# Mutating a nanobody against Immunity protein 74

The target is Immunity protein 74 from Beijerinckiaceae, possibly one domain of it: MTRKRGDRPEVALTEGAIRVSWKGKVRTILPSAKPPDAEDEADFFVDLDDVVCWDPPDDDAEIEMDELQRILEAIDEAFERMGLVVAYE

The starting nanobody, numbered sequentially rather than by an antibody scheme: QLQLVESGGGLVQAGGSMRLSCAASGSISGSPMGWHRQAPGKQRELVAAILGNKTNYDDSVKGRFTISRDNTKNTVYLQMNSLKVEDTAVYYCARKDFRNPIQLYWGQGTQVTVSS

In silico complex, binder last:
């Protein structure tokens, strides 16, 4: 029996993007190009400088630092479950 | 094992400026990075933290200190302006590990001494 709660970020990889749902808000993260100086290979590159606000209609709200930390933890857990590697820039 | 090496500390007069650097032996992208300090006889305290483009500062340093990072050099910086004698401390670079969230990785520290 699985019960979802709005007290933690939920992560899905769908249509080539990371979709994060939390607190009734959504953030879609598109893959960024591999940086030319990146030392590691990954299945998905995230440009953290682009992760600023939630998606519309909540795009007037910034993602707070503690929220971003928990979002990145959830992304790491989801990619680990899928056997995929995510890198952040 | 990830290593963090601080540099840039030294002696500076009150009102002066100093930039600390923290070089990491591996990638720091996606990890919260921070600067902590410990003055003689006091507990180690968070000074500044950075994750992506988000920053957070202790109230005592807001407007005077700026944390930044260069992911291409795996380096975090602390620009300290308008230094005060009470800023005198050993400054430590720290990294939080998402997979072991209790665990902080520390550098060996760099001394900052502010003289009046």
């Amino acid at each position: 029996m699985t019960r979802k709660r709005g007290d933690r970020p939920e992560v899905a990889l769908t249509e080539g993007a990371i979709r994060v749902s939390w607190k009734g808000k959504v953030r879609t993260i598109l893959p960024s190009a591999k940086p030319p100086d990146a030392e590691d290979e990954a299945d998905f590159f995230v440009d953290l400088d682009d992760v600023v606000c939630w998606d519309p209609p909540d795009d007037d709200a910034e993602i707070e630092m503690d929220e971003l930390q928990r979002i990145l933890e959830a992304i790491d857990e989801a990619f680990e479950r899928m056997g995929l590697v995510v890198a952040y820039e | 094992q990830l290593q963090l090496v601080e540099s840039g500390g030294g002696l500076v007069q009150a009102g002066g400026s100093m930039r600390l650097s923290c070089a990491a032996s591996g990638s720091i992208s996606g990890s919260p990075m921070g600067w902590h300090r410990q003055a003689p006889g006091k507990q180690r305290e968070l000074v500044a933290a950075i994750l992506g483009n988000k920053t957070n500062y202790d109230d005592s340093v807001k407007g005077r200190f700026t944390i930044s990072r260069d992911n291409t050099k795996n380096t975090v910086y602390l620009q300290m302006n308008s230094l005060k004698v009470e800023d005198t401390a050993v400054y430590y670079c720290a990294r939080k590990d998402f997979r072991n969230p209790i665990q902080l990785y520390w550098g060996q520290g760099t001394q900052v001494t502010v003289s009046s």

All structures and effects on binding here are computed predictions, presumably reasonable but not measured.

## Trial 1: P to L at position 32, N to E at position 56

So, the variant with L32 in CDR1 and E56 in CDR2 versus the starting design: the variant is predicted to bind tighter. It becomes the working design.

Both positions keep their partners, with L32 against target Q69 and E56 against target M65. The new contact lies elsewhere, in a salt bridge from binder K96 to target E73. Replacing a rigid proline may let the loops settle differently, but neither mutation can take the credit alone.

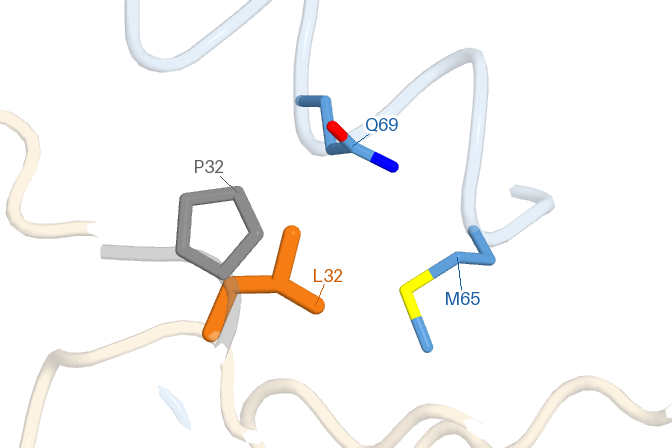
P to L at position 32, with the old side chain in gray, the new one in orange, and target M65 and Q69 in blue. Here and below, any dashes link polar atoms that lie close in one sampled model; the discussion ignores those that don't recur across predictions.

## Trial 2: N to R at position 53

With R53 in CDR2, predicted affinity goes up, and the mutation is carried forward.

N53 only grazes target D49 and V52. Arginine lies against D49 and hydrogen bonds to its backbone, and a long, positive side chain plausibly suits this acidic spot. Binder K54 also gains a salt bridge with target E62, while giving up target L68, and binder L32 loses its contact with target Q69.

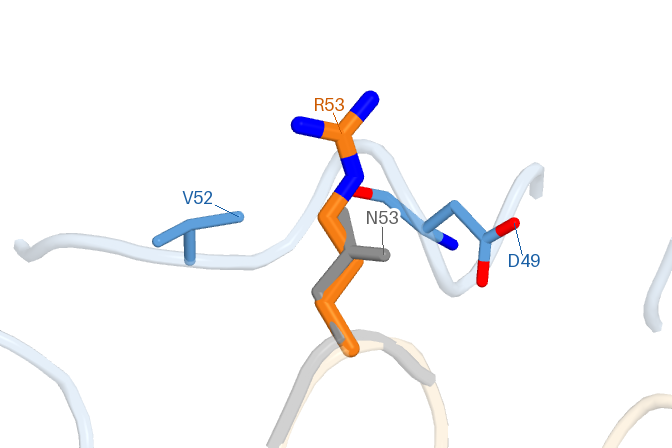
N to R at position 53, beside target D49 and V52.

## Trial 3: R to H at position 53, F to Q at position 98

Modelling H53 together with Q98 suggests poorer binding to the target. The working design stays as it is.

Histidine loses the hydrogen bond to target D49 and hardly reaches that residue. In CDR3, F98 rests on target Q69, L72 and E73, a helical surface that glutamine only skims. The salt bridge from binder R69 to target D49 and the backbone hydrogen bond from binder N100 to target D76 also disappear. Both mutations thin the interface, so either could be responsible.

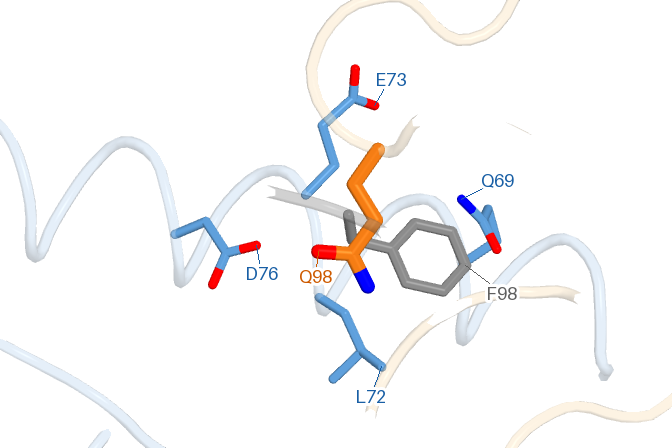
F to Q at position 98, with target Q69, L72, E73 and D76.

## Trial 4: L to V at position 32

On a quick look, V32 seems to hurt predicted binding, so leucine stays.

In the working design, L32 touches target M65, whereas valine touches target Q69. CDR3 loosens too: F98 leaves target Q69, I102 leaves target E73, and N100 loses its backbone bond to target D76. Both side chains are hydrophobic, so the difference probably lies in leucine's reach and shape.

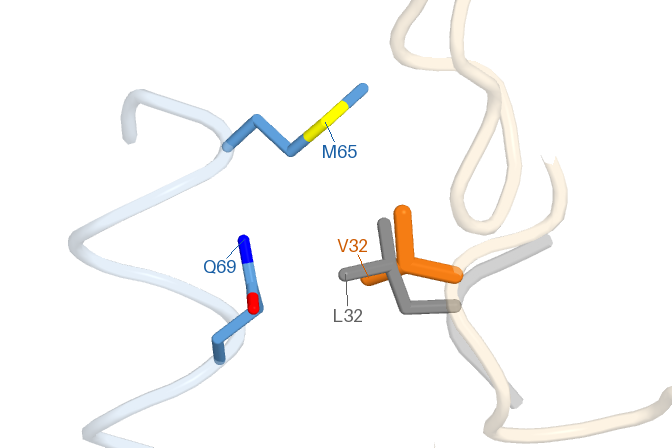
L to V at position 32, near target M65 and Q69.

## Trial 5: L to S at position 32, F to Y at position 98

Set against the working design, the variant with S32 and Y98 is predicted to bind more weakly. It is dropped.

Serine trades packing on target M65 for a hydrogen bond to target Q69. Tyrosine keeps target L72 and E73 but leaves Q69. Binder K54, K96 and N100 lose their polar links to target E62, Q69 and D76, respectively. A new hydrogen bond apparently need not repay the contacts lost around it.

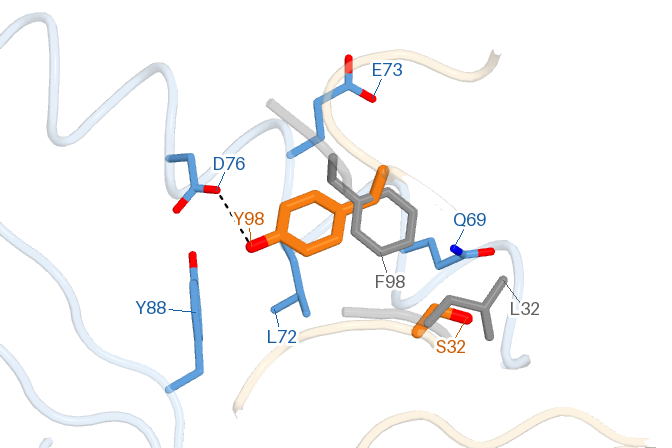
F to Y at position 98 and L to S at position 32, with the old binder laid onto the new pose beside target Q69, L72, E73, D76 and Y88.

## Trial 6: G to E at position 30, R to A at position 99

With E30 and A99, predicted affinity goes sharply down. Neither is kept.

G30 in CDR1 lightly touches target L48, L72 and Y88, and glutamate packs against Y88. In CDR3, R99 lies on target D76, which alanine scarcely reaches, and the backbone bond from binder N100 to D76 is lost. Both mutations make the binder more negative against an acidic site, and E30 puts a charge near hydrophobic residues. Either effect could contribute.

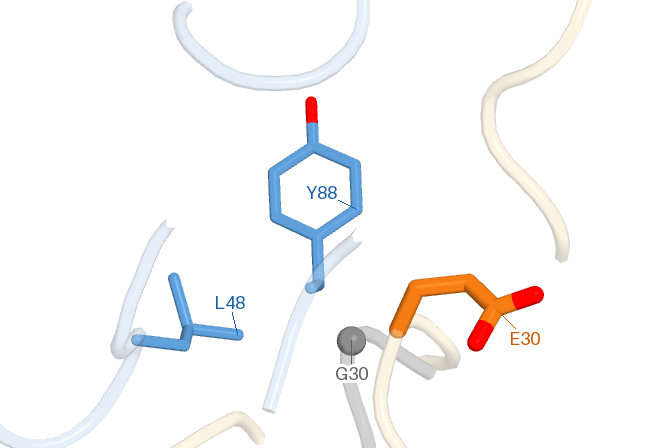
G to E at position 30, with target L48 and Y88.

## Trial 7: E to D at position 56, F to Y at position 98

Modelling D56 with Y98 suggests essentially unchanged binding. The working design keeps E56 and F98.

The shorter acid still meets target M65. Tyrosine retains the ring's contacts with target Q69, L72 and E73, reaches target Y88, and hydrogen bonds to Q69. Binder K96 loses its own bond to Q69, so the exchange may cancel out. Tyrosine is tolerated here, which casts some suspicion on serine in trial 5.

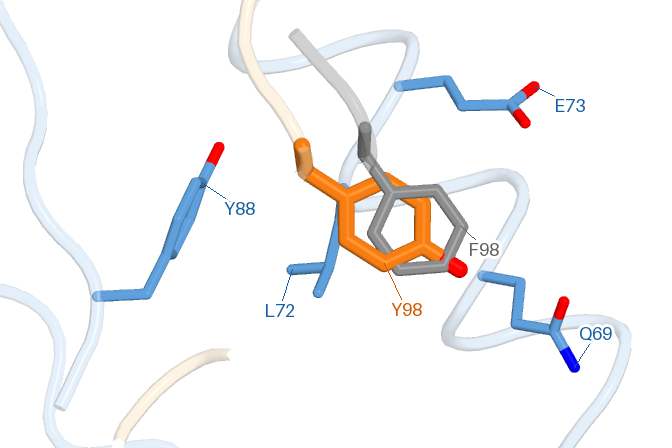
F to Y at position 98, among target Q69, L72, E73 and Y88.

## Trial 8: N to I at position 100, L to T at position 104

The CDR3 pair I100 and T104 seems to help predicted binding. Both join the working design.

Isoleucine preserves the backbone hydrogen bond to target D76 and adds packing against target E77. Even a glutamate offers a short hydrocarbon stretch for a nonpolar neighbor to lean on. Position 104 has no lasting target contact before or after, so I100 is the likelier contributor, although it is not tested alone.

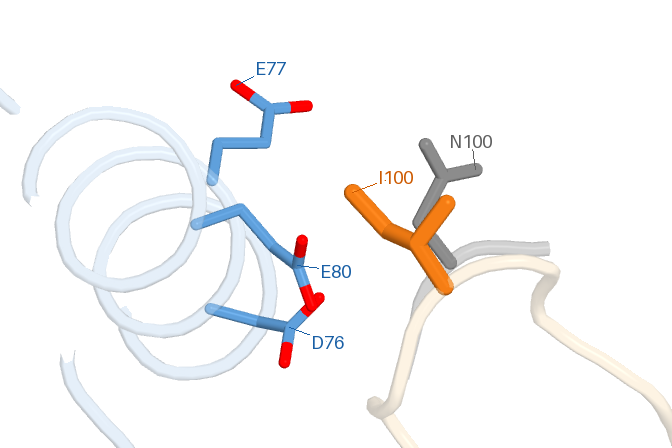
N to I at position 100, alongside target D76, E77 and E80.

## Trial 9: Q to R at position 103

So, the R103 variant versus the working design: they are expected to bind about the same. The mutation is not adopted here.

Neither side chain at this CDR3 position holds a contact with the target. Extra positive charge seems to do little without a partner, even when the site is acidic.

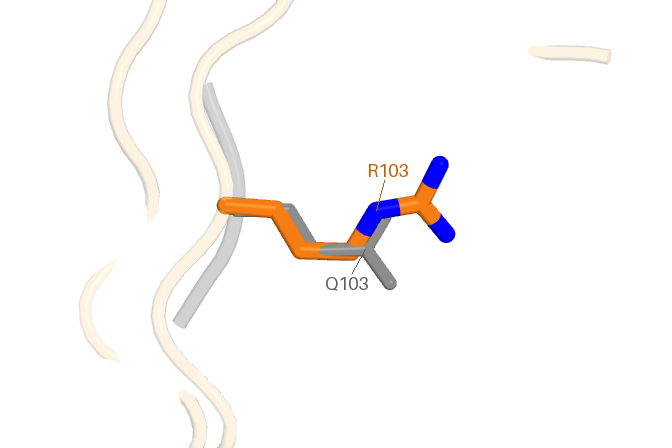
Q to R at position 103, with no target residue close enough to draw.

## Trial 10: D to I at position 97

With I97 in CDR3, predicted affinity stays about flat, and the working design is unchanged.

Neither aspartate nor isoleucine engages the target steadily. Elsewhere, binder L32 picks up target Q69, while binder K54 gains a hydrogen bond to the backbone of target V52 and packs against target I63. Added contacts do not always bring a better prediction.

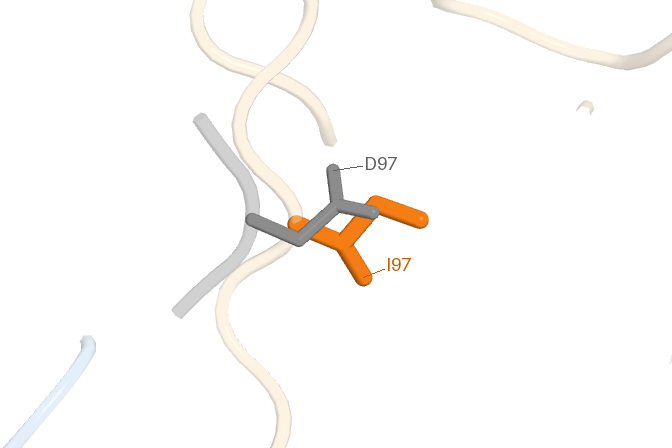
D to I at position 97, with no target residue near enough to show.

## Trial 11: F to E at position 98

Modelling E98 suggests far poorer binding to the target, so phenylalanine stays.

Of the ring's partners, target Q69, L72 and E73, glutamate still packs only against Q69, and it brings a negative charge close to E73. Binder K96 loses its bond to Q69, and binder I100 loses its hold on target D76 and E77. Lost hydrophobic packing and charge repulsion probably combine to unsettle CDR3.

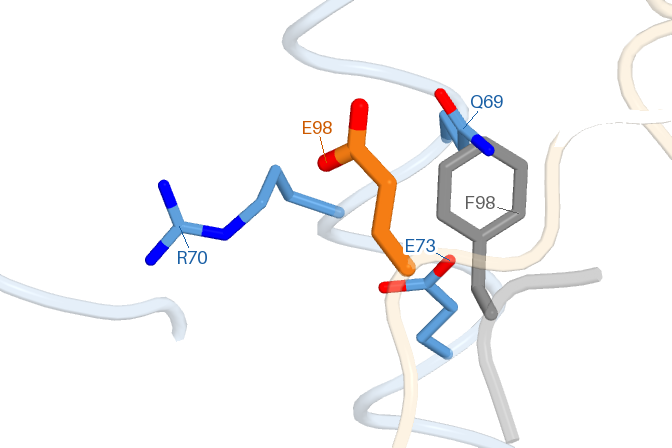
F to E at position 98, with the old binder laid onto the new pose near target Q69, R70 and E73.

## Trial 12: L to F at position 51

F51 in CDR2 seems to hurt predicted binding badly, and it is discarded.

L51 sits in a largely hydrophobic patch formed by target L48, M65, L68, Q69 and L72. Phenylalanine touches the same residues, and changes elsewhere are modest, such as binder S29 switching from packing to hydrogen bonding with target E89. The contacts do not explain so large a loss. One possibility is that the ring is too bulky for a space that fits leucine.

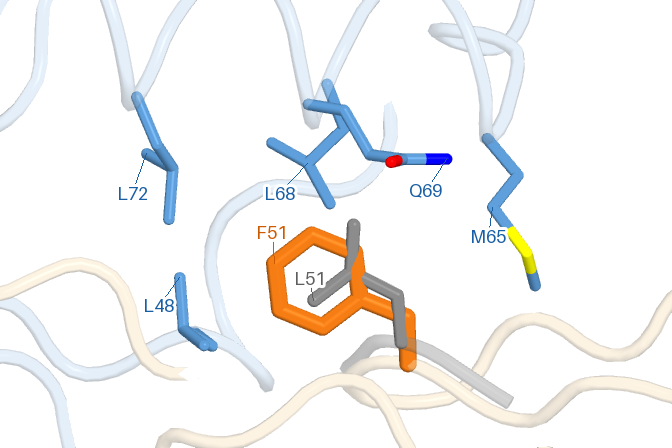
L to F at position 51, among target L48, M65, L68, Q69 and L72.

## Trial 13: S to T at position 29, K to V at position 54, F to Y at position 98, I to L at position 100

Compared with the working design, the variant with T29, V54, Y98 and L100 is predicted to bind far more weakly. None is carried forward.

K54 in CDR2 makes a salt bridge with target E62, hydrogen bonds to the backbone of target I63, and touches target M65. Valine offers only packing, on M65 and L68. T29 keeps target E89 but loses target Y88, Y98 merely brushes the target helix, and L100 loses the bond to target D76 and most contact with E77. The damage is too widespread to assign to one mutation.

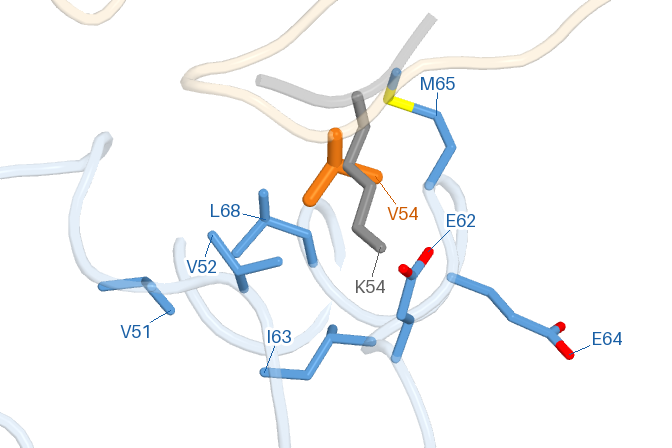
K to V at position 54, with target residues including V52, E62, I63, M65 and L68.

## Trial 14: L to Y at position 32, L to D at position 51

With Y32 and D51, predicted affinity falls steeply. Both leucines stay.

The variant cannot be placed reliably on the target, so its contacts are unknown. In the working design, both leucines touch target M65, and L51 covers the hydrophobic patch around target L68. Burying an aspartate there would probably be costly, and tyrosine may add crowding.

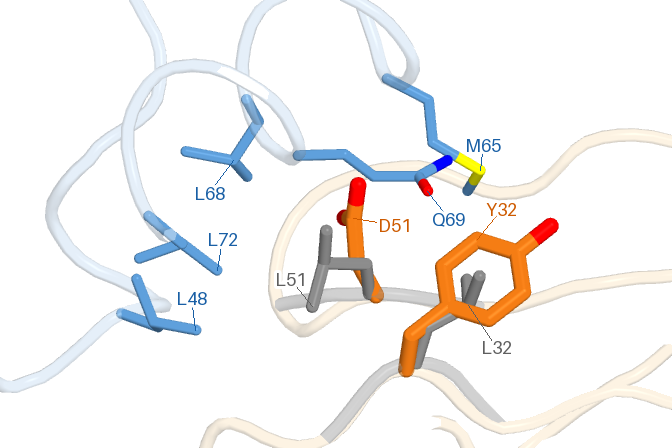
L to D at position 51 and L to Y at position 32, with the variant laid onto the earlier design's pose beside target L48, M65, L68, Q69 and L72.

## Trial 15: L to Y at position 51, K to Y at position 54, E to M at position 56, F to H at position 98

Modelling Y51, Y54, M56 and H98 together suggests much poorer binding, and the set is dropped.

Again, no trustworthy pose emerges. The replaced CDR2 residues all touch target M65, while F98 covers target Q69, L72 and E73. A poor fit for a ring at position 51 would agree with trial 12, but the other mutations may matter as well.

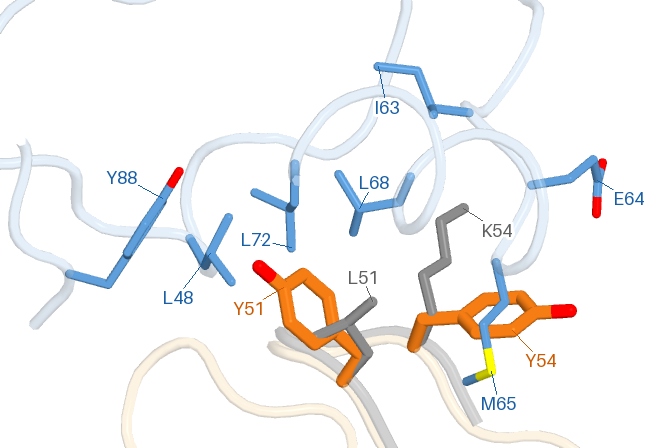
K to Y at position 54 and L to Y at position 51, with the variant laid onto the earlier design's pose near target residues including L48, I63, M65, L68 and L72.

## Trial 16: I to F at position 50

On a quick look, F50 in CDR2 seems neutral for predicted binding. The working design keeps isoleucine.

Either side chain makes only glancing contact with target M65, although binder F98 gains target Y88 in the variant. Position 50 presumably accepts a ring more easily than position 51 because it takes so little part in the interface.

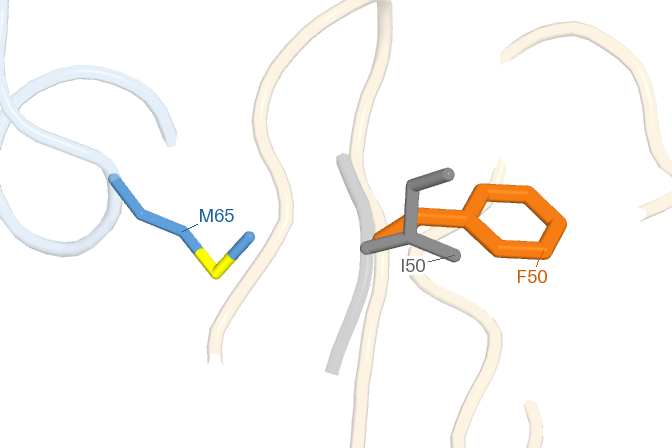
I to F at position 50, near target M65.

## Trial 17: K to I at position 54, T to I at position 55, D to I at position 97, Q to R at position 103

So, the variant with I54, I55, I97 and R103 versus the working design: the variant is predicted to bind tighter. All four mutations are kept.

I54 exchanges lysine's salt bridge and hydrogen bond for packing across target V52, E62, M65 and L68. Position 55 still only grazes M65, and positions 97 and 103 still lack steady contacts. Binder L32, R53 and F98 gain target Q69, V52 and Y88, respectively, while L51 loses target Q69 and I100 loses its backbone bond to target D76.

I97 and R103 are each neutral alone, which points toward the CDR2 pair or a combined effect. Isoleucine may cover this surface better than the valine of trial 13, but other mutations accompany both.

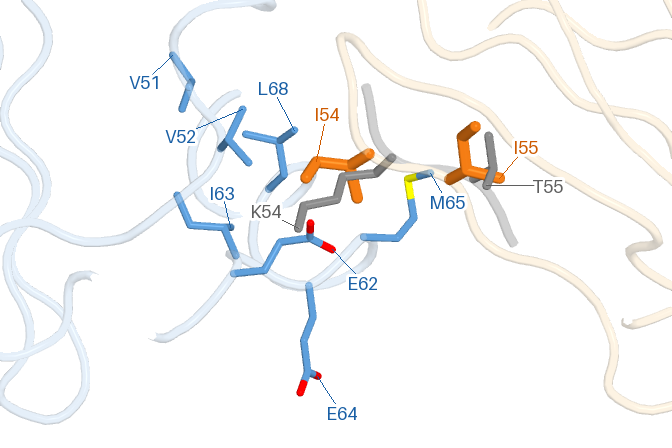
K to I at position 54 and T to I at position 55, with target residues including V52, E62, M65 and L68.

## The final design

The design from trial 17 is the best overall: QLQLVESGGGLVQAGGSMRLSCAASGSISGSLMGWHRQAPGKQRELVAAILGRIIEYDDSVKGRFTISRDNTKNTVYLQMNSLKVEDTAVYYCARKIFRIPIRTYWGQGTQVTVSS

It carries L32, R53, I54, I55, E56, I97, I100, R103 and T104 as mutations. It is predicted to bind far better than the start, and its interface is modelled with confidence.

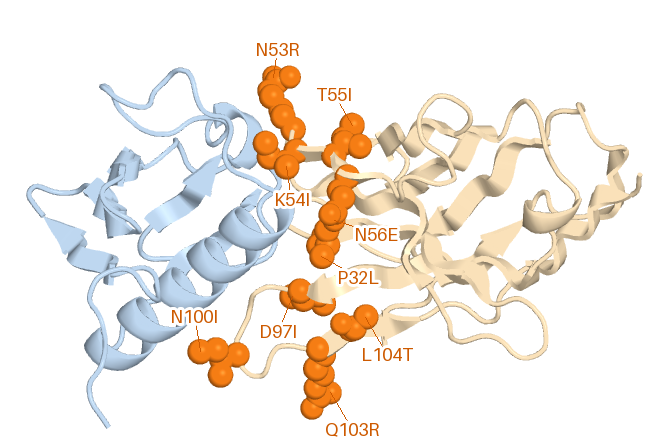
The whole final complex, with the target in pale blue, the binder in pale orange, and side chains that differ from the start as orange spheres.

## What this target wants from a binder

The predictions favor well-fitted aliphatic side chains around target M65, L68 and L72: leucine at binder positions 32 and 51 and, in the final combination, isoleucine at 54. Binder position 98 favors an aromatic ring against target Q69, L72 and E73, with phenylalanine the safer choice and tyrosine tolerated in one setting.

Around this core, they favor positive residues that reach acidic partners. In the final model, binder R53 meets target D49, binder K96 pairs with target E73, and binder R99 pairs with target D40. Isoleucine at binder position 100 adds packing along target D76, E77 and E80.

The predictions argue against a ring, and probably a charge, at position 51, a shorter side chain at 32, an acid at 98, and an acid at 30 combined with the loss of R99. Single mutations at positions with little target contact, such as 50, 97 and 103, leave predicted binding about the same.